User: The target is serine acetyltransferase from an unclassified Methylobacterium.

Target sequence: MSSKWVLSWSQMRDGLRADKEHWKRRGISLPQLHRGYHAIVLYRLARLAHECGFKFIGWGIWIFNNIWTKADLPPSSKIGRGLFLPHPIGVVISGAIGCNAYIGMQVGVGGLLKAPERDIGGGPGLPVIGNNVIIEPRVLVLGLVQISDNITINPGSIILNDINQNNQI

Starting nanobody, numbered sequentially along the chain: EVQLVESGGGLVQPGGSLRLSCAASGRTSSIDIMGWFRQAPGQEREFVALIIVGSDVTDYSDSAKGRFTISRDNAKNTVYLQMNSLKPEDTGVYFCAAQTFRGGFRDYWGQGTQVTVSS

Reply: All structures and binding effects described here are computed predictions, and none is measured.

User: Binder Q99 in CDR3 hydrogen-bonds to the backbone of target G111 and L113 and rests against L112 and L113, while binder F105 touches target V92 and G110. Suppose Q99V and F105L are present. Is this a poorer binder?

Reply: Yes, a much poorer one by prediction, with no reliable bound pose. Valine cannot make glutamine's side-chain hydrogen bonds, which may matter, but the two replacements share any blame. The starting design remains the reference.

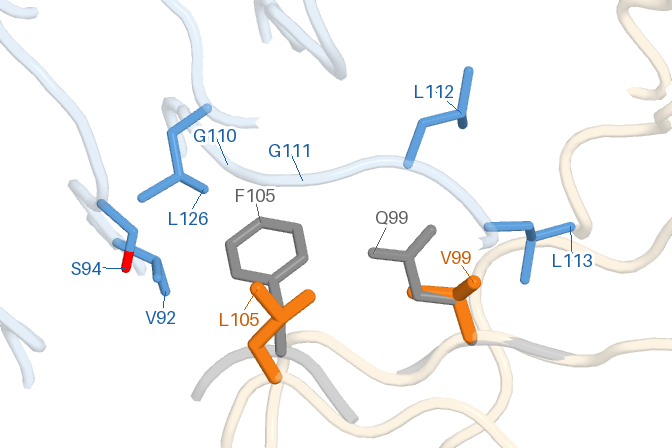
Q99V and F105L laid onto the reference pose near target V92 and G110 to L113, with old side chains gray, new ones orange and target residues blue. Only one of the repeated predictions is pictured each time, with dashes for its possible hydrogen bonds; the description keeps to bonds found in a majority of the models.

User: Binder G35 in CDR1 has no steady target contact. Does G35D retain, exceed or fall short of the reference's binding?

Reply: It far exceeds it in the prediction and becomes the reference. D35 only grazes target L113. Elsewhere, binder R102 gains target V92, while binder D59 loses target L160 and binder F105 loses target G110. So little direct contact hardly explains the gain; perhaps filling the space beside glycine settles the neighboring loops.

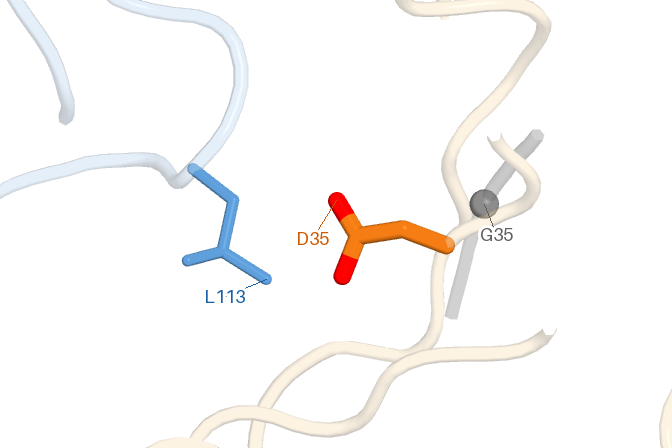
G35D beside target L113.

User: Binder S55 in CDR2 lies against target I158. How would S55N change the interaction?

Reply: It is predicted to weaken it greatly. N55 still meets I158, but binder F101 loses target L140, and binder R102 loses target V92 and its hydrogen bond to the Q106 backbone. The larger side chain may nudge the nanobody enough to disturb CDR3. The reference stands.

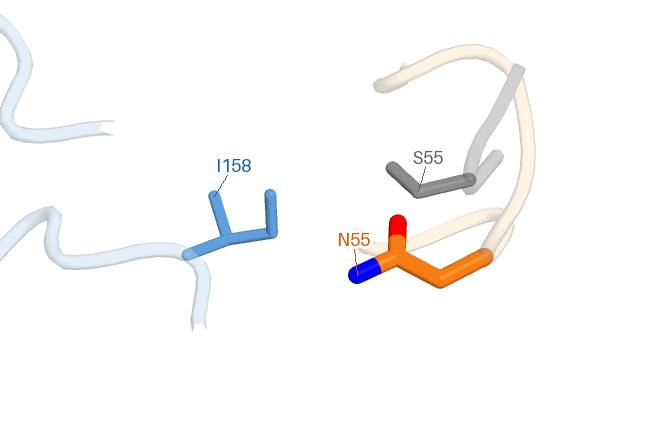
S55N beside target I158.

User: In CDR3, binder F105 now touches target V92 and S94, and binder D107 touches target L113. What is your best estimate: does F105Q with D107E strengthen, weaken or preserve binding?

Reply: It strengthens it, by this estimate, and both replacements enter the reference. Q105 keeps V92 and hydrogen-bonds to target D72 and S94, while E107 stays on L113. Binder F101 trades target L140 for G110, and binder R102 leaves target V92 and its Q106 hydrogen bond to lie against G90 and Q106. An amide plausibly suits this partly polar patch better than a phenyl ring, though neither replacement can be credited alone.

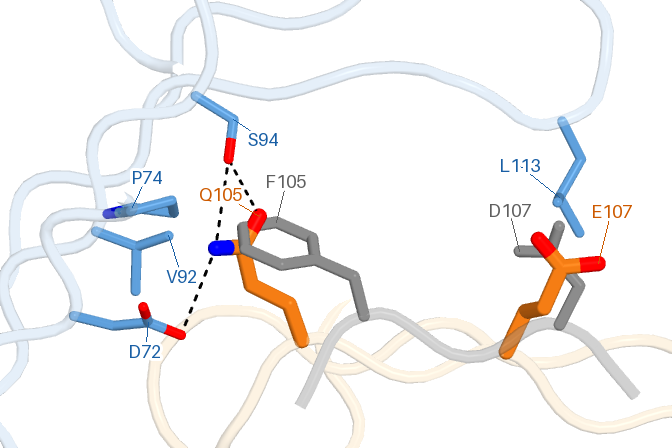
F105Q and D107E with target D72, V92, S94 and L113.

User: Binder L50 in CDR2 sits against target L112 and K114. Suppose L50I is present. Does the nanobody bind more poorly?

Reply: Yes, far more poorly in the model. The pose moves, and I50 meets target I120 instead. Binder F47 loses target K114, binder D59 loses its salt bridge to that lysine, and binder R102 leaves target L140. Isoleucine is as hydrophobic as leucine but branches nearer the backbone, so shape is the likely problem. L50 stays.

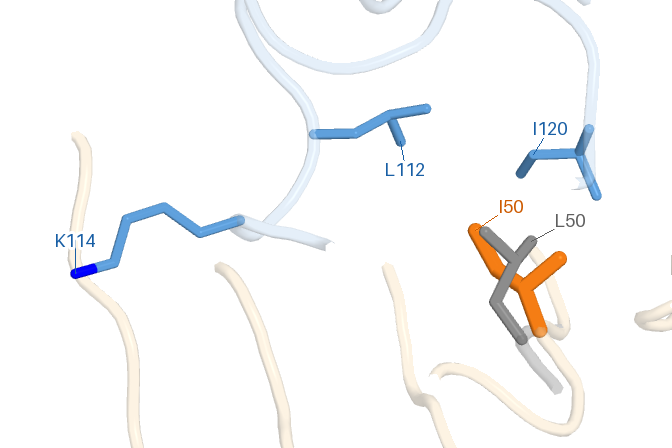
L50I with target L112, K114 and I120.

User: Binder F101 in CDR3 contacts target V92, G110 and L142. Does F101L retain, exceed or fall short of the reference?

Reply: It exceeds it in predicted binding, so L101 is carried forward. The leucine only brushes target V92, G111 and L142, so added contact is not the explanation. A smaller hydrophobic side chain may sit more comfortably over these strands.

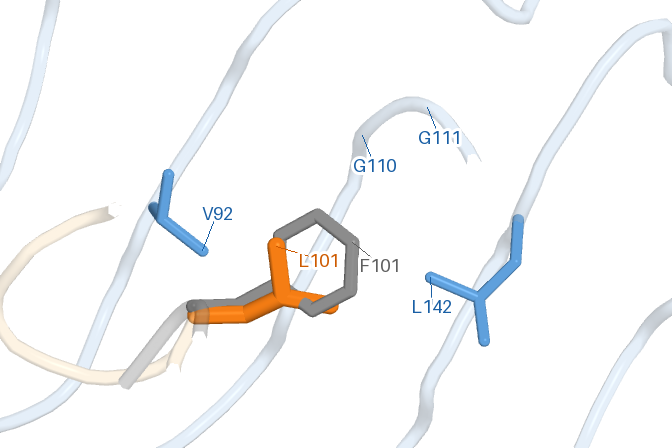
F101L with target V92, G110, G111 and L142.

User: Binder I52 in CDR2 rests on target I158. How would I52F change the interaction?

Reply: It would weaken it, according to the prediction. F52 reaches target L140, L142, I158 and L160, and binder L101 presses closer to L142. However, binder I33, L50 and W109 lose target L142, L112 and L113, respectively. The ring seems to win its contacts by displacing others, and the reference keeps I52.

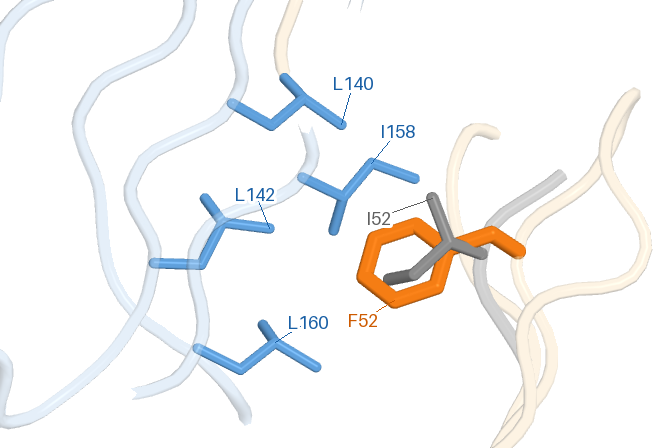
I52F with target L140, L142, I158 and L160.

User: Binder I33 in CDR1 touches target L142, and binder E107 touches target L113. By your estimate, does I33P with E107S strengthen, weaken or preserve binding?

Reply: It weakens it sharply, by this estimate, and no dependable pose emerges. Proline could distort the backbone, and serine may be too short to reach L113. Either might be responsible, and neither is kept.

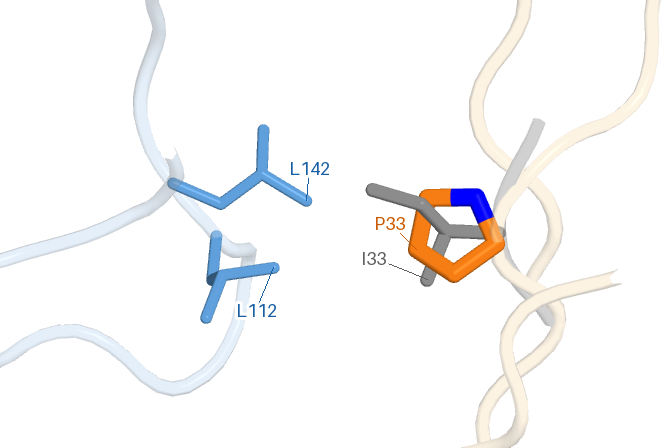
I33P laid onto the reference pose near target L112 and L142.

User: Binder L50 contacts target L112 and K114, and binder R102 in CDR3 lies along target G90, Q106 and L140. Suppose L50I and R102D are present together. Is the mutant a poorer binder?

Reply: Yes, it is predicted to be far poorer, without a convincing pose. Aspartate reverses arginine's charge and lacks its reach. But L50I is already very damaging alone, so this mutant says little about R102D. The reference is unchanged.

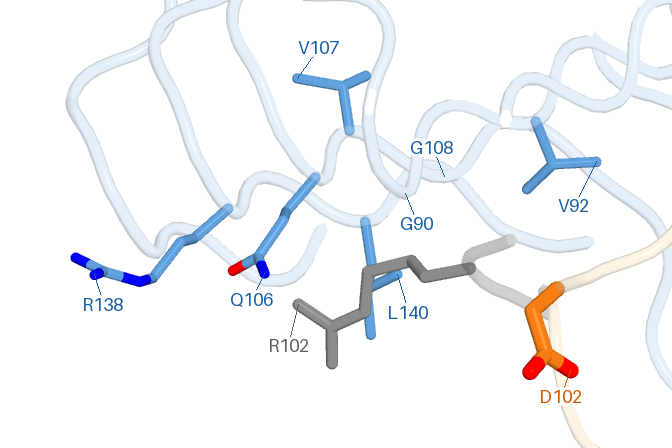
R102D laid onto the reference pose near target G90, Q106, R138 and L140.

User: Binder L101 lightly touches target V92, G111 and L142. Does L101I retain, exceed or fall short of the reference's binding?

Reply: It falls far short in the prediction. The nanobody shifts, placing I101 against target V92, G108 and L140. Binder R102 gains a hydrogen bond to the target R138 backbone, but binder L50 loses target K114. Branching next to the backbone may fit this loop badly, since both leucine and phenylalanine branch farther out. L101 remains.

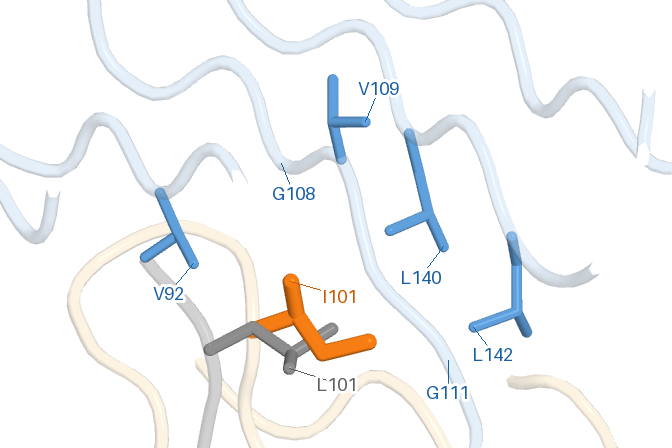
L101I with target V92, G108, L140 and L142.

User: In CDR3, binder G104 grazes target D72. Binder Q105 touches target V92 and hydrogen-bonds to S94 and, through a backbone interaction, to D72. How would G104R with Q105W change things?

Reply: The pair is expected to weaken binding and is not adopted. R104 merely skims target N66, D72 and V92, forming no salt bridge. W105 keeps the backbone hydrogen bond with D72 but loses V92 and S94. Losing the amide or glycine's flexibility could each account for the decline.

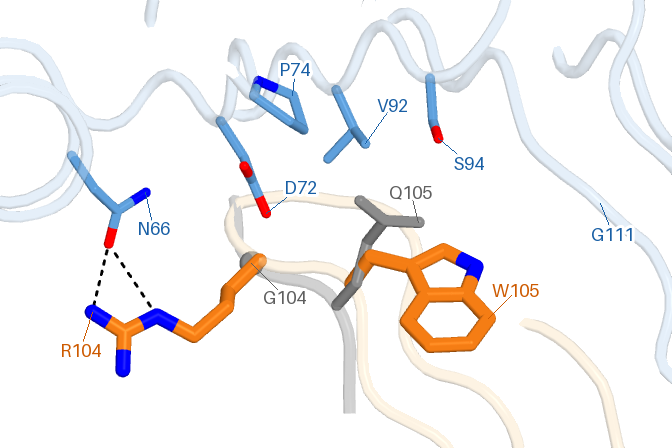
G104R and Q105W with target N66, D72, V92 and S94.

User: Binder L101 sits loosely by target V92, G111 and L142. Can you estimate whether L101K strengthens, weakens or preserves binding?

Reply: It weakens it greatly, by this estimate, leaving no trustworthy pose. These nonpolar neighbors probably offer nothing to compensate for burying a charge. The reference keeps leucine.

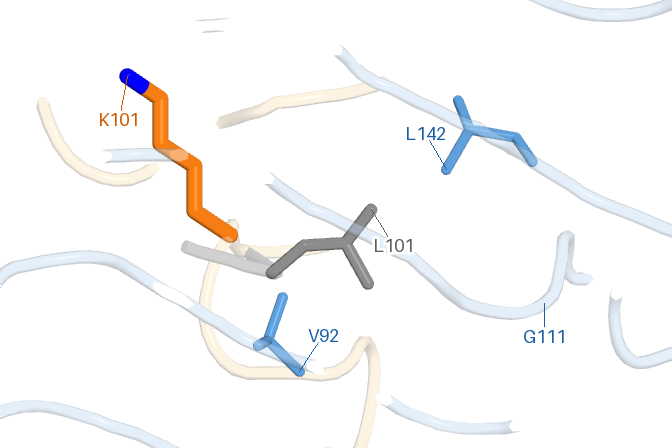
L101K laid onto the reference pose near target V92, G111 and L142.

User: Binder V57 in CDR2 rests on target I158, and binder L101 brushes target V92, G111 and L142. Suppose V57E and L101F are present. Is binding poorer?

Reply: Yes, much poorer in the model, so both are dropped. E57 scarcely reaches I158, while F101 again contacts target V92, G110 and L142. Restoring phenylalanine undoes an earlier predicted gain, and a carboxylate beside hydrophobic I158 probably adds to the cost, though V57E is not isolated here.

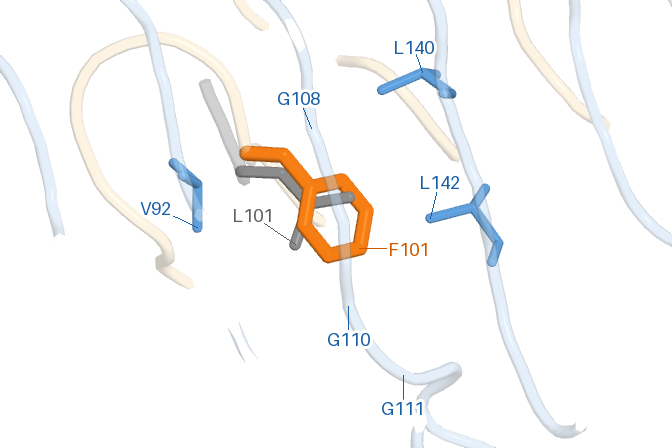
L101F with target V92, G110, L140 and L142.

User: Starting from binder L50 against target L112 and K114, does L50Y retain, exceed or fall short of the reference?

Reply: It falls short in predicted binding. Y50 keeps both contacts, binder D35 gains target L113, and binder I52 gains target L160. Yet binder V57 loses target I158, and binder W109 loses L113. The bulkier ring may tilt the interface. Given the isoleucine result too, this position appears to need leucine's particular shape, and L50 stays.

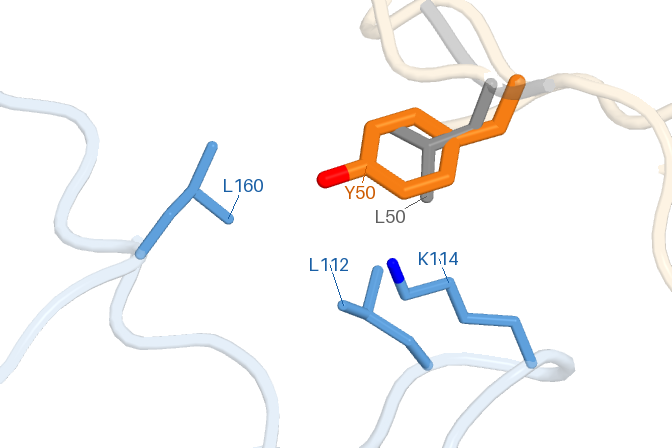
L50Y with target L112, K114 and L160.

User: Binder A97, at the base of CDR3, just reaches target L113, and binder L101 skims target V92, G111 and L142. How would A97D with L101P change the interaction?

Reply: The prediction is a severe weakening, with no credible pose. Aspartate may introduce a charge into a cramped spot, and proline may bend the loop, but their effects cannot be separated. The reference holds.

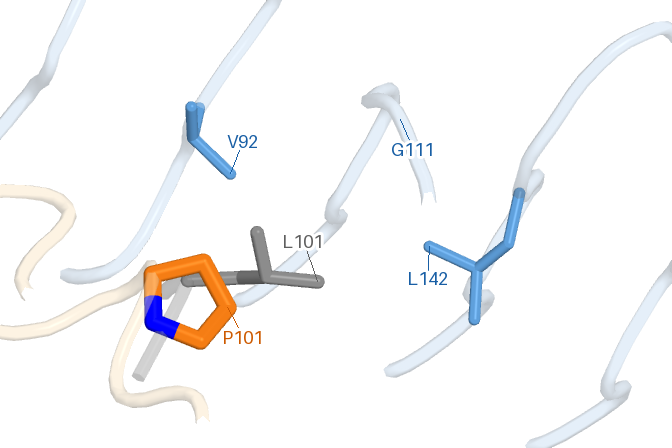
L101P laid onto the reference pose near target V92, G111 and L142.

User: Take binder L101, in light contact with target V92, G111 and L142. What is your estimate for L101E: stronger, weaker or preserved binding?

Reply: Far weaker, by this estimate, and the complex has no well-defined pose. As lysine fares similarly, this site likely disfavors charge of either sign. The replacement is not kept.

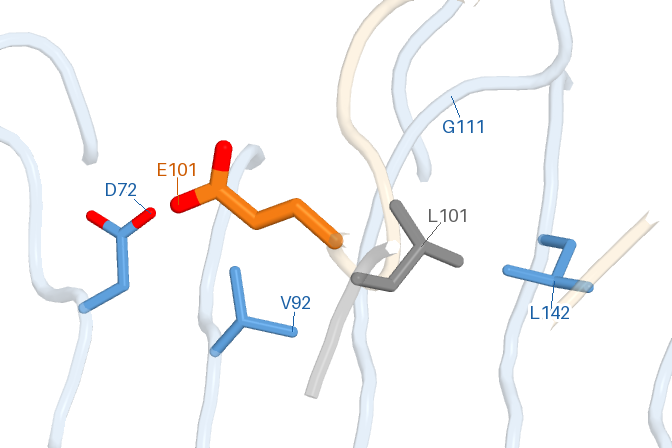
L101E laid onto the reference pose near target D72, V92, G111 and L142.

User: Which design is best overall?

Reply: The one carrying G35D, F101L, F105Q and D107E. It is predicted to bind far better than the start, with a confidently modelled interface.

Its sequence: EVQLVESGGGLVQPGGSLRLSCAASGRTSSIDIMDWFRQAPGQEREFVALIIVGSDVTDYSDSAKGRFTISRDNAKNTVYLQMNSLKPEDTGVYFCAAQTLRGGQREYWGQGTQVTVSS

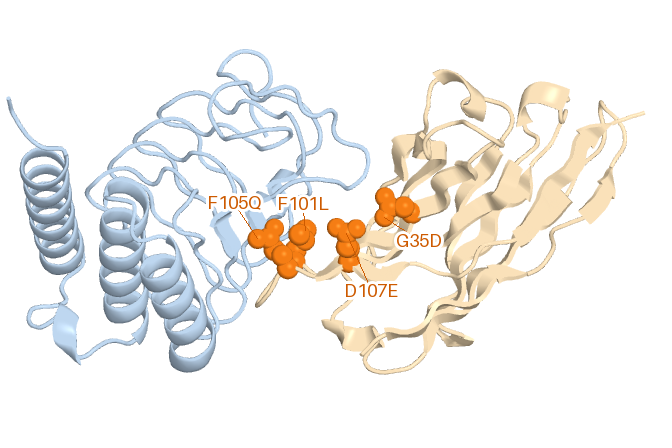
The whole final complex, with the target pale blue, the binder pale orange and side chains that differ from the start as orange spheres.

User: What does this target want from a binder?

Reply: The predictions favor a close fit around the target's G111 to K114 loop. Binder Q99 hydrogen-bonds to its backbone, and binder F37, E107 and W109 surround target L113. Binder F47 and L50 flank target K114, which forms a salt bridge with binder D59. Aspartate is favored over glycine at binder position 35, for unclear reasons.

On the neighboring hydrophobic surface, the models favor moderate nonpolar side chains: binder I33 on target L142, binder I52 and V57 on target I158, and leucine at binder position 101. Along the polar edge, binder R102 lies across target G90, Q106 and L140, the binder G103 backbone bonds to target N66 and G90, and binder Q105 bonds to target D72 and S94.

The predictions argue against isoleucine at binder positions 50 and 101, aromatic rings at 50 and 52, asparagine at 55, and either charge at 101. Extra local contact is not favored when it disturbs the fit elsewhere.